Scientist: How does an antibody grip a surface where charged helices lie beside hydrophobic side chains and a strand? That is the problem on bacterial nitrogen regulatory protein P-II.

The target is: MKKLEIVIQPEKLEDLKGILDDCQANGLMITNIMGYGNQKGHKKIYRGAEYSVNLLPKVKVETIVEPDTAEKIIKRVVDEIQTGTYGDGKIFVYEVQDAVRIRTGERGSNAL

The starting Fv is: VH: QVQLVQSGAEVKKPGSSVKVSCKASGYTSTVNDNSWVRQAPGQGLEYLGYIFAFLGAENYNEKFKGRVTITADKSTSTAYMELSSLRSEDTAVYYCARDDINLEIMKIDLVWGQGTMVTVSS VL: DVVMTQSPLSLPVTLGQPASISCRSSQSLVTRNGNNYLNWFQQRPGQSPRRLIYKASNRDSGVPDRFSGSGSGTDFTLKISRVEAEDVGVYYCMQDLELLDTFGQGTKLEIK

The two are predicted to dock like this:
């Protein structure tokens, strides 16, 4: 099983949900986060001084899926989720050794 | 640019197996899938299946399931397609194709190999 | 399986004239987000296939602007505004909405 952690701009969340629904991803965990980067933040002028705003709101979406579903999601996201700047979206891929449904004790894919 | 170079033409007898290689050059990304498509003489394109080794995903056209095996060697950037129990109707040009996924710039590039003629004759 | 049906199967065209090829799928290829997962390929004699159009209407890199794609759902069209001698070959539509891709039968374009 694979965990996909997809970090995007908040305005892309509905498009991402559409992709995940089409790929039949079971269960989503959605978290509002603040992203900090060394690259291009917004610049602001305050009282004549320029400073960079390097802390930007993002949405993190996590889902655990089978390898075939992970492939569909990665390709769809890379293909369809357009950001305002290059490299703004990120996908992290993790191996999930096991999952356990607390109520039933079901394991692995049966626990999703 | 990524280029795919396939192994050379093969002539095989019915009942034997063939293994076609597809080597990617000019790239270093490990996030990719490899697909195989064949074309019998005078016929259209037919999808065999794919491997996405990074994810451990693979799938095969039902028509070929049990006879086709697709593998990848990450260390050499080479994919393989093996077709067993060859029949005369398996005579075709076999193409590999690759989606090369760059997660750093969020781009997918599709590349095709030059094709490998496999002739099955008694 | 998604069945892809092309029309016509043979297309003789006079140099400099337009050409049009139709493709119909047995299932809708439009996603929840409005993307159509329909591709057009060109195969020149003795060569491997080359993608011309992806997502129904987007030209791939290096494809001349005389090629255009249109359509949505189940009905799609490839147009060549002015046929040139190098356009001789077989044209295939292909769906990649489902994991196992399927191709149309091909349309052989010939110069009269």
């Amino acid at each position: 099983m694979k965990k996909l952690e997809i970090v995007i701009q908040p305005e892309k969340l509905e498009d991402l949900k559409g992709i995940l629904d089409d790929c039949q991803a079971n269960g989503l965990m959605i978290t509002n986060i603040m992203g900090y980067g060394n690259q291009k933040g917004h610049k602001k002028i305050y009282r004549g001084a320029e400073y960079s705003v390097n802390l930007l709101p993002k949405v993190k979406v996590e889902t655990i899926v089978e390898p075939d579903t992970a492939e569909k999601i990665i390709k769809r996201v890379v293909d369809e989720i357009q950001t305002g700047t290059y490299g703004d979206g990120k996908i992290f891929v993790y191996e999930v050794q096991d999952a356990v449904r607390i109520r039933t004790g079901e394991r692995g894919s049966n626990a999703l | 640019q990524v280029q795919l170079v396939q192994s050379g033409a093969e002539v095989k007898k019915p009942g034997s197996s063939v293994k076609v290689s597809c080597k990617a050059s000019g790239y270093t990304s490990t996030v990719n899938d490899n697909s195989w498509v064949r074309q019998a003489p005078g016929q259209g394109l037919e999808y065999l299946g794919y491997i996405f080794a990074f994810l451990g995903a693979e799938n095969y056209n039902e028509k070929f399931k049990g006879r086709v095996t697709i593998t990848a060697d990450k260390s050499t950037s080479t994919a393989y397609m093996e077709l067993s129990s060859l029949r005369s109707e398996d005579t075709a040009v076999y193409y590999c194709a690759r989606d090369d996924i760059n997660l750093e710039i969020m781009k997918i590039d599709l590349v095709w190999g030059q094709g490998t003629m496999v002739t099955v004759s008694s | 399986d998604v069945v892809m049906t092309q029309s016509p199967l043979s297309l003789p065209v006079t140099l400099g004239q337009p050409a049009s090829i139709s493709c119909r799928s047995s299932q809708s290829l439009v996603t929840r987000n409005g993307n159509n997962y329909l591709n057009w390929f060109q195969q020149r004699p003795g060569q491997s296939p080359r993608r011309l159009i992806y997502k129904a209407s987007n030209r791939d890199s290096g494809v001349p602007d005389r090629f255009s794609g249109s359509g949505s759902g189940t009905d799609f069209t490839l147009k060549i505004s002015r046929v040139e001698a190098e356009d001789v070959g077989v044209y295939y539509c292909m769906q990649d909405l489902e994991l196992l891709d399927t191709f149309g039968q091909g349309t052989k374009l010939e110069i009269k």

Colleague: It has to cover the nonpolar patches while finding partners for the charges. Every structure and outcome here is computed rather than measured. Numbering runs sequentially along each chain.

Scientist: Would heavy-chain A57V/light-chain R32S bind more weakly than the start, or more strongly?

Colleague: More strongly, by prediction, so both swaps stay. Heavy-chain V57 puts a larger side chain against the same target residues, P67 and D68. Light-chain S32 gives up a salt bridge to target D21 but adds a hydrogen bond to D22, keeping the backbone one. Either swap could be responsible.

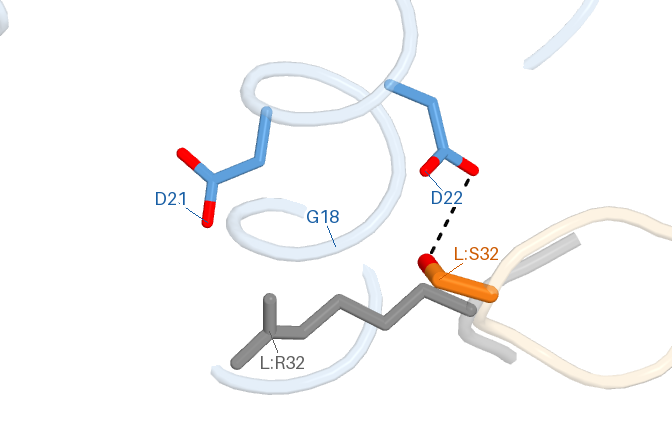
Light-chain R32S near target G18, D21 and D22, with the old side chain gray, the new orange and the target blue. In every panel, a dashed line is a polar contact in that particular model; the discussion ignores those that don't recur across predictions.

Scientist: Is heavy-chain F52L/light-chain N35Q beneficial, detrimental or neutral?

Colleague: Severely detrimental, as modelled. Heavy-chain F52 normally rests against target E71, and light-chain N35 hydrogen-bonds to target E80. The mutant cannot be placed reliably, so the cause is unclear.

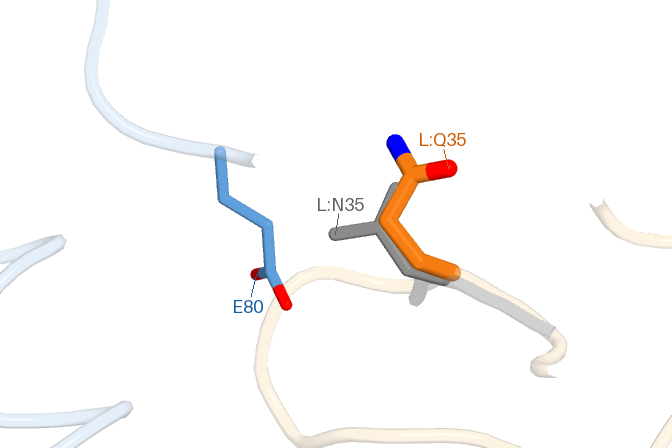
Light-chain N35Q with target E80.

Scientist: Does heavy-chain V57T leave binding unchanged?

Colleague: Yes, predicted binding is about the same, and valine stays. Threonine still touches target P67 and gains a hydrogen bond to E71, but leaves D68. Heavy-chain D99 also loses its salt bridge to target K75, so gains and losses may cancel.

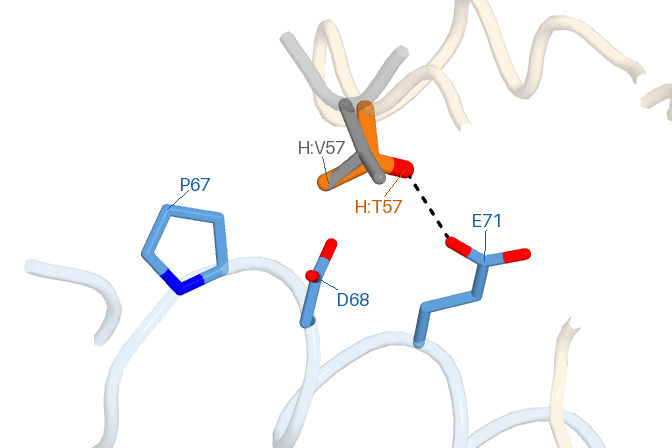
Heavy-chain V57T with target P67, D68 and E71.

Scientist: Would heavy-chain Y50V/L55I be weaker than the best design so far, or stronger?

Colleague: Much weaker, the prediction says. Valine cannot replace tyrosine's hydrogen bond to target E71 and makes no lasting contact. Isoleucine keeps target K2, A70 and E71 but misses I74. Both losses could matter.

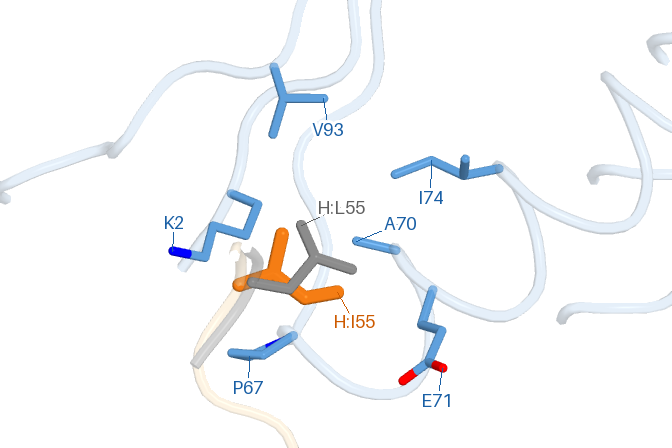
Heavy-chain L55I with target K2, A70, E71 and I74.

Scientist: Which label fits heavy-chain I108R: beneficial, detrimental or neutral?

Colleague: Beneficial in the model, and it carries forward. Arginine's long stem preserves isoleucine's packing against target K75 and V78, while its tip forms a salt bridge with D79. That apparently outweighs the like charge of target K75 nearby and the salt bridges lost by heavy-chain D99 and light-chain K55.

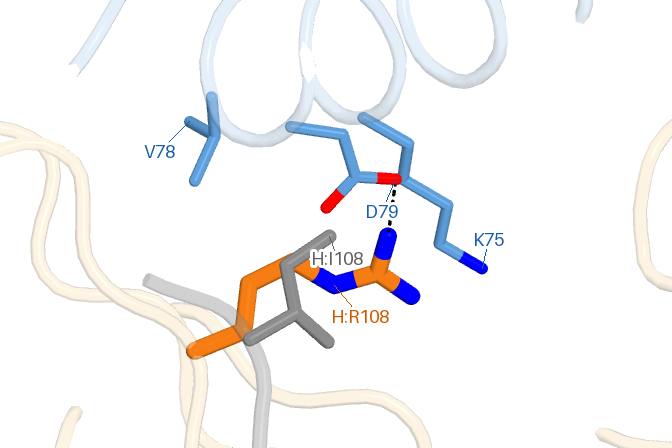
Heavy-chain I108R with target K75, V78 and D79.

Scientist: Does light-chain S32N/L99Y leave binding unchanged?

Colleague: Yes, roughly, as computed, so neither is kept. Asparagine adds hydrogen bonds to target D21 and the G18 backbone. Tyrosine touches only target K72, where leucine also reaches D68 and E71. Extra hydrogen bonds may earn little when they replace bonds to water.

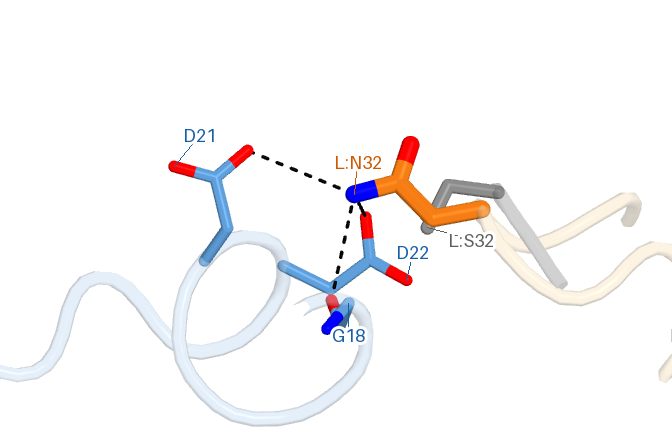
Light-chain S32N with target G18, D21 and D22.

Scientist: Weaker or stronger with heavy-chain F52Y/L103D?

Colleague: Far weaker is the expectation. Tyrosine lies against target E71 as phenylalanine does. Heavy-chain L103, however, packs against target I91 and shares a backbone hydrogen bond with it; aspartate loses both and meets target Y86 instead. A charge probably suits that hydrophobic spot poorly, though the swaps are not separated.

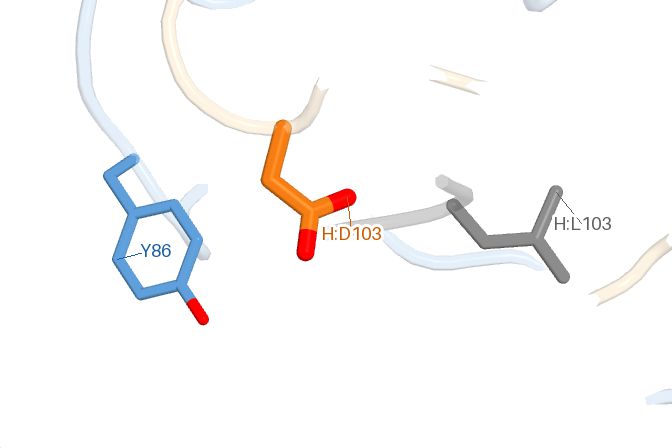
Heavy-chain L103D with target Y86, the old binder overlaid on the new pose.

Scientist: Would you call heavy-chain L55V/light-chain Y37W beneficial, detrimental or neutral?

Colleague: Detrimental, by prediction. The shorter valine retains target A70 and E71 but no longer reaches K2 or I74. Tryptophan still covers target R76, D79 and E80, without tyrosine's hydrogen bond to E80. Lost reach is one plausible cause, the bulkier ring another.

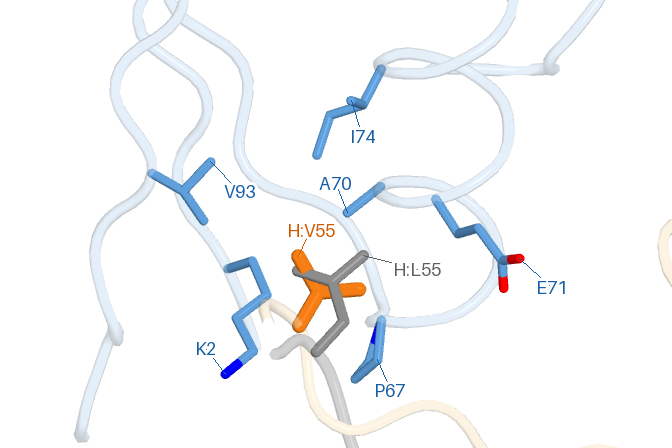
Heavy-chain L55V with target K2, A70, E71 and I74.

Scientist: Is binding unchanged by heavy-chain Y50N/light-chain L99F?

Colleague: No, predicted binding goes up, making this the best design so far. Asparagine gives up tyrosine's packing but keeps a hydrogen bond to target E71, and heavy-chain N59 adds another. Phenylalanine loses leucine's contacts with target D68, E71 and K72. Better pairing of target E71 may explain the gain, but neither swap appears alone.

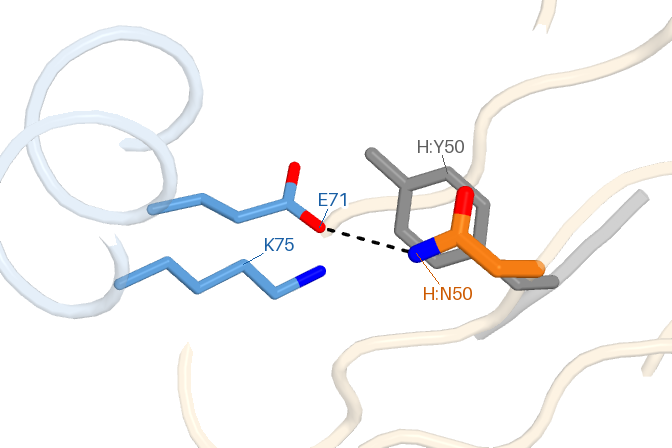
Heavy-chain Y50N with target E71 and K75.

Scientist: Would heavy-chain L55R bind more weakly or more strongly?

Colleague: More weakly, as modelled. Leucine nestles among target K2, A70, E71 and I74, whereas arginine finds no stable partner. Heavy-chain F54 picks up target K2 and I74, apparently without making up the loss. The niche seems to prefer a nonpolar occupant.

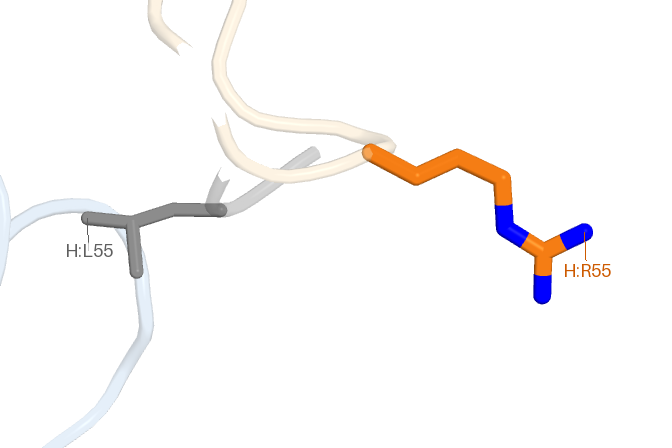
Heavy-chain L55R, the old binder overlaid on the new pose, with no target residue near enough to draw.

Scientist: Choose a label for heavy-chain D33S/light-chain N33D: beneficial, detrimental or neutral.

Colleague: Strongly detrimental in the prediction, with no trustworthy bound structure. Serine cannot form aspartate's salt bridge to target K75. Light-chain N33 hydrogen-bonds to the backbone of target D15, and aspartate would remove a donor while bringing negative charge to an acidic patch. Both explanations are inferences.

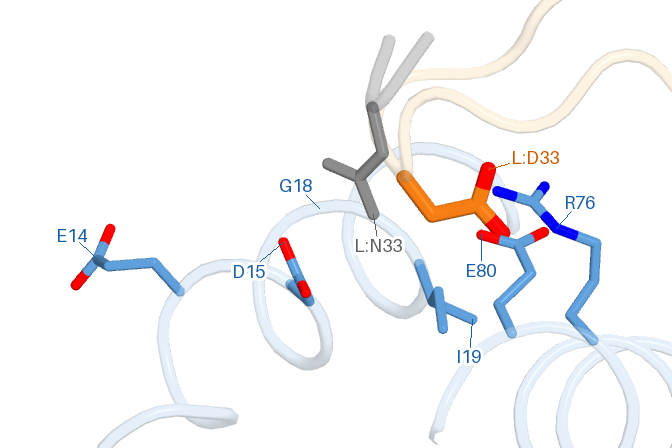
Light-chain N33D overlaid on the earlier design's pose, with target E14, D15, G18 and E80.

Scientist: Does heavy-chain V57K/R108I leave binding as it is?

Colleague: No, computed binding falls sharply. Lysine gains a salt bridge to target D68, but isoleucine loses the one to D79, along with the K75 contact. Heavy-chain L103 also lets go of target I91, suggesting a wider disturbance of CDR-H3.

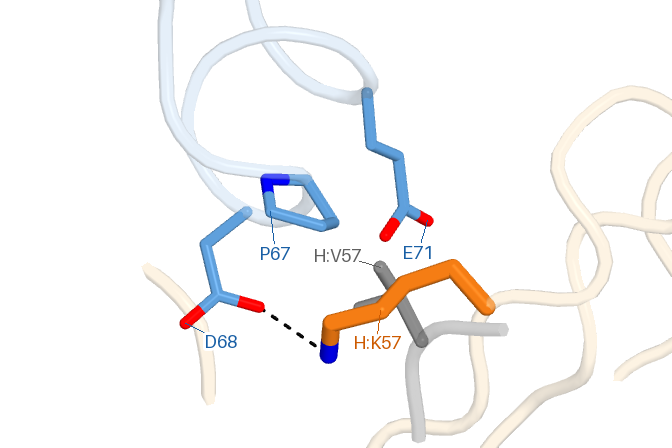
Heavy-chain V57K with target P67, D68 and E71.

Scientist: Is heavy-chain E104L/light-chain Y37F weaker or stronger?

Colleague: Probably neither; it is predicted to roughly equal the best design so far, which stays. Leucine rests against target K90, which glutamate only grazes. Phenylalanine keeps a ring against target R76 and E80 but loses the hydrogen bond to E80. Light-chain T31 supplies one, perhaps compensating.

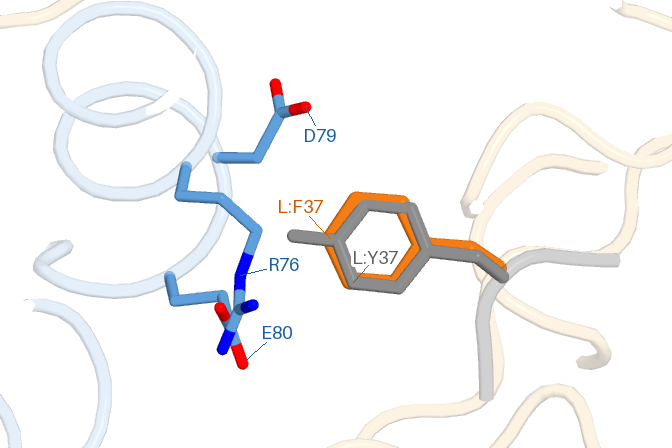
Light-chain Y37F with target R76, D79 and E80.

Scientist: Is heavy-chain L103R/light-chain N33G beneficial, detrimental or neutral?

Colleague: Heavily detrimental, as computed. Arginine loses leucine's packing and backbone bond with target I91 and merely brushes G89 and K90. Glycine gives up asparagine's hold on target D15. Either loss could drive the drop.

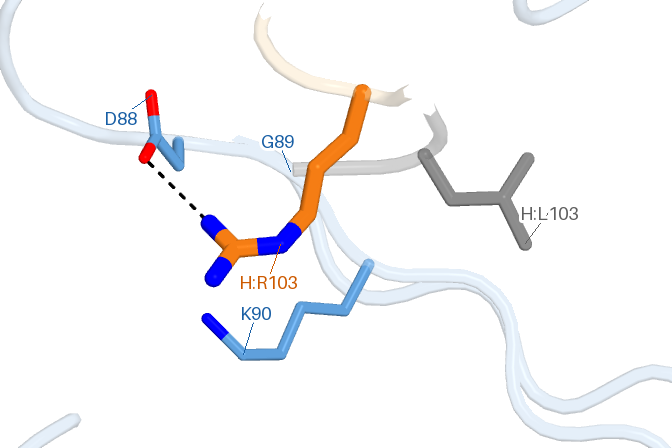
Heavy-chain L103R with target D88, G89 and K90, the old binder overlaid on the new pose.

Scientist: Which design ranks highest overall?

Colleague: The one with heavy-chain Y50N/A57V/I108R and light-chain R32S/L99F. It is predicted to bind far better than the start, with a confidently modelled interface.

Its sequence is: VH: QVQLVQSGAEVKKPGSSVKVSCKASGYTSTVNDNSWVRQAPGQGLEYLGNIFAFLGVENYNEKFKGRVTITADKSTSTAYMELSSLRSEDTAVYYCARDDINLEIMKRDLVWGQGTMVTVSS VL: DVVMTQSPLSLPVTLGQPASISCRSSQSLVTSNGNNYLNWFQQRPGQSPRRLIYKASNRDSGVPDRFSGSGSGTDFTLKISRVEAEDVGVYYCMQDLEFLDTFGQGTKLEIK

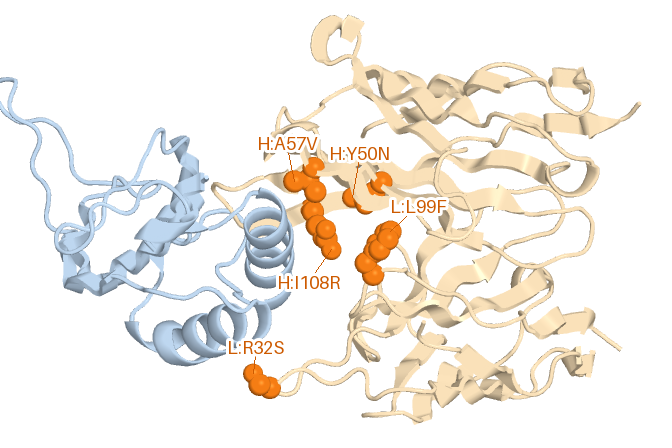
The whole final complex, target pale blue and binder pale orange, with side chains that differ from the start as orange spheres.

Scientist: What does this target want from a binder?

Colleague: The predictions favor nonpolar heavy-chain anchors: L55 between target K2 and I74, L103 against target I91, and M106 over target V77, V78 and I81, though that methionine is never swapped. Around them, they favor partners for the charges: heavy-chain N50 and N59 for target E71, heavy-chain D33 for target K75, and heavy-chain R108 for target D79. Small, neutral, polar light-chain residues S32, N33 and N35 hydrogen-bond to target D22, D15 and E80, respectively.

There is some latitude at heavy-chain 57 and 104 and light-chain 32, 37 and 99. The predictions argue against arginine at heavy-chain 55. From paired swaps, and so less certainly, they also discourage valine or isoleucine there, a charge at heavy-chain 103, and removing the polar partners of target E71, K75 and D15.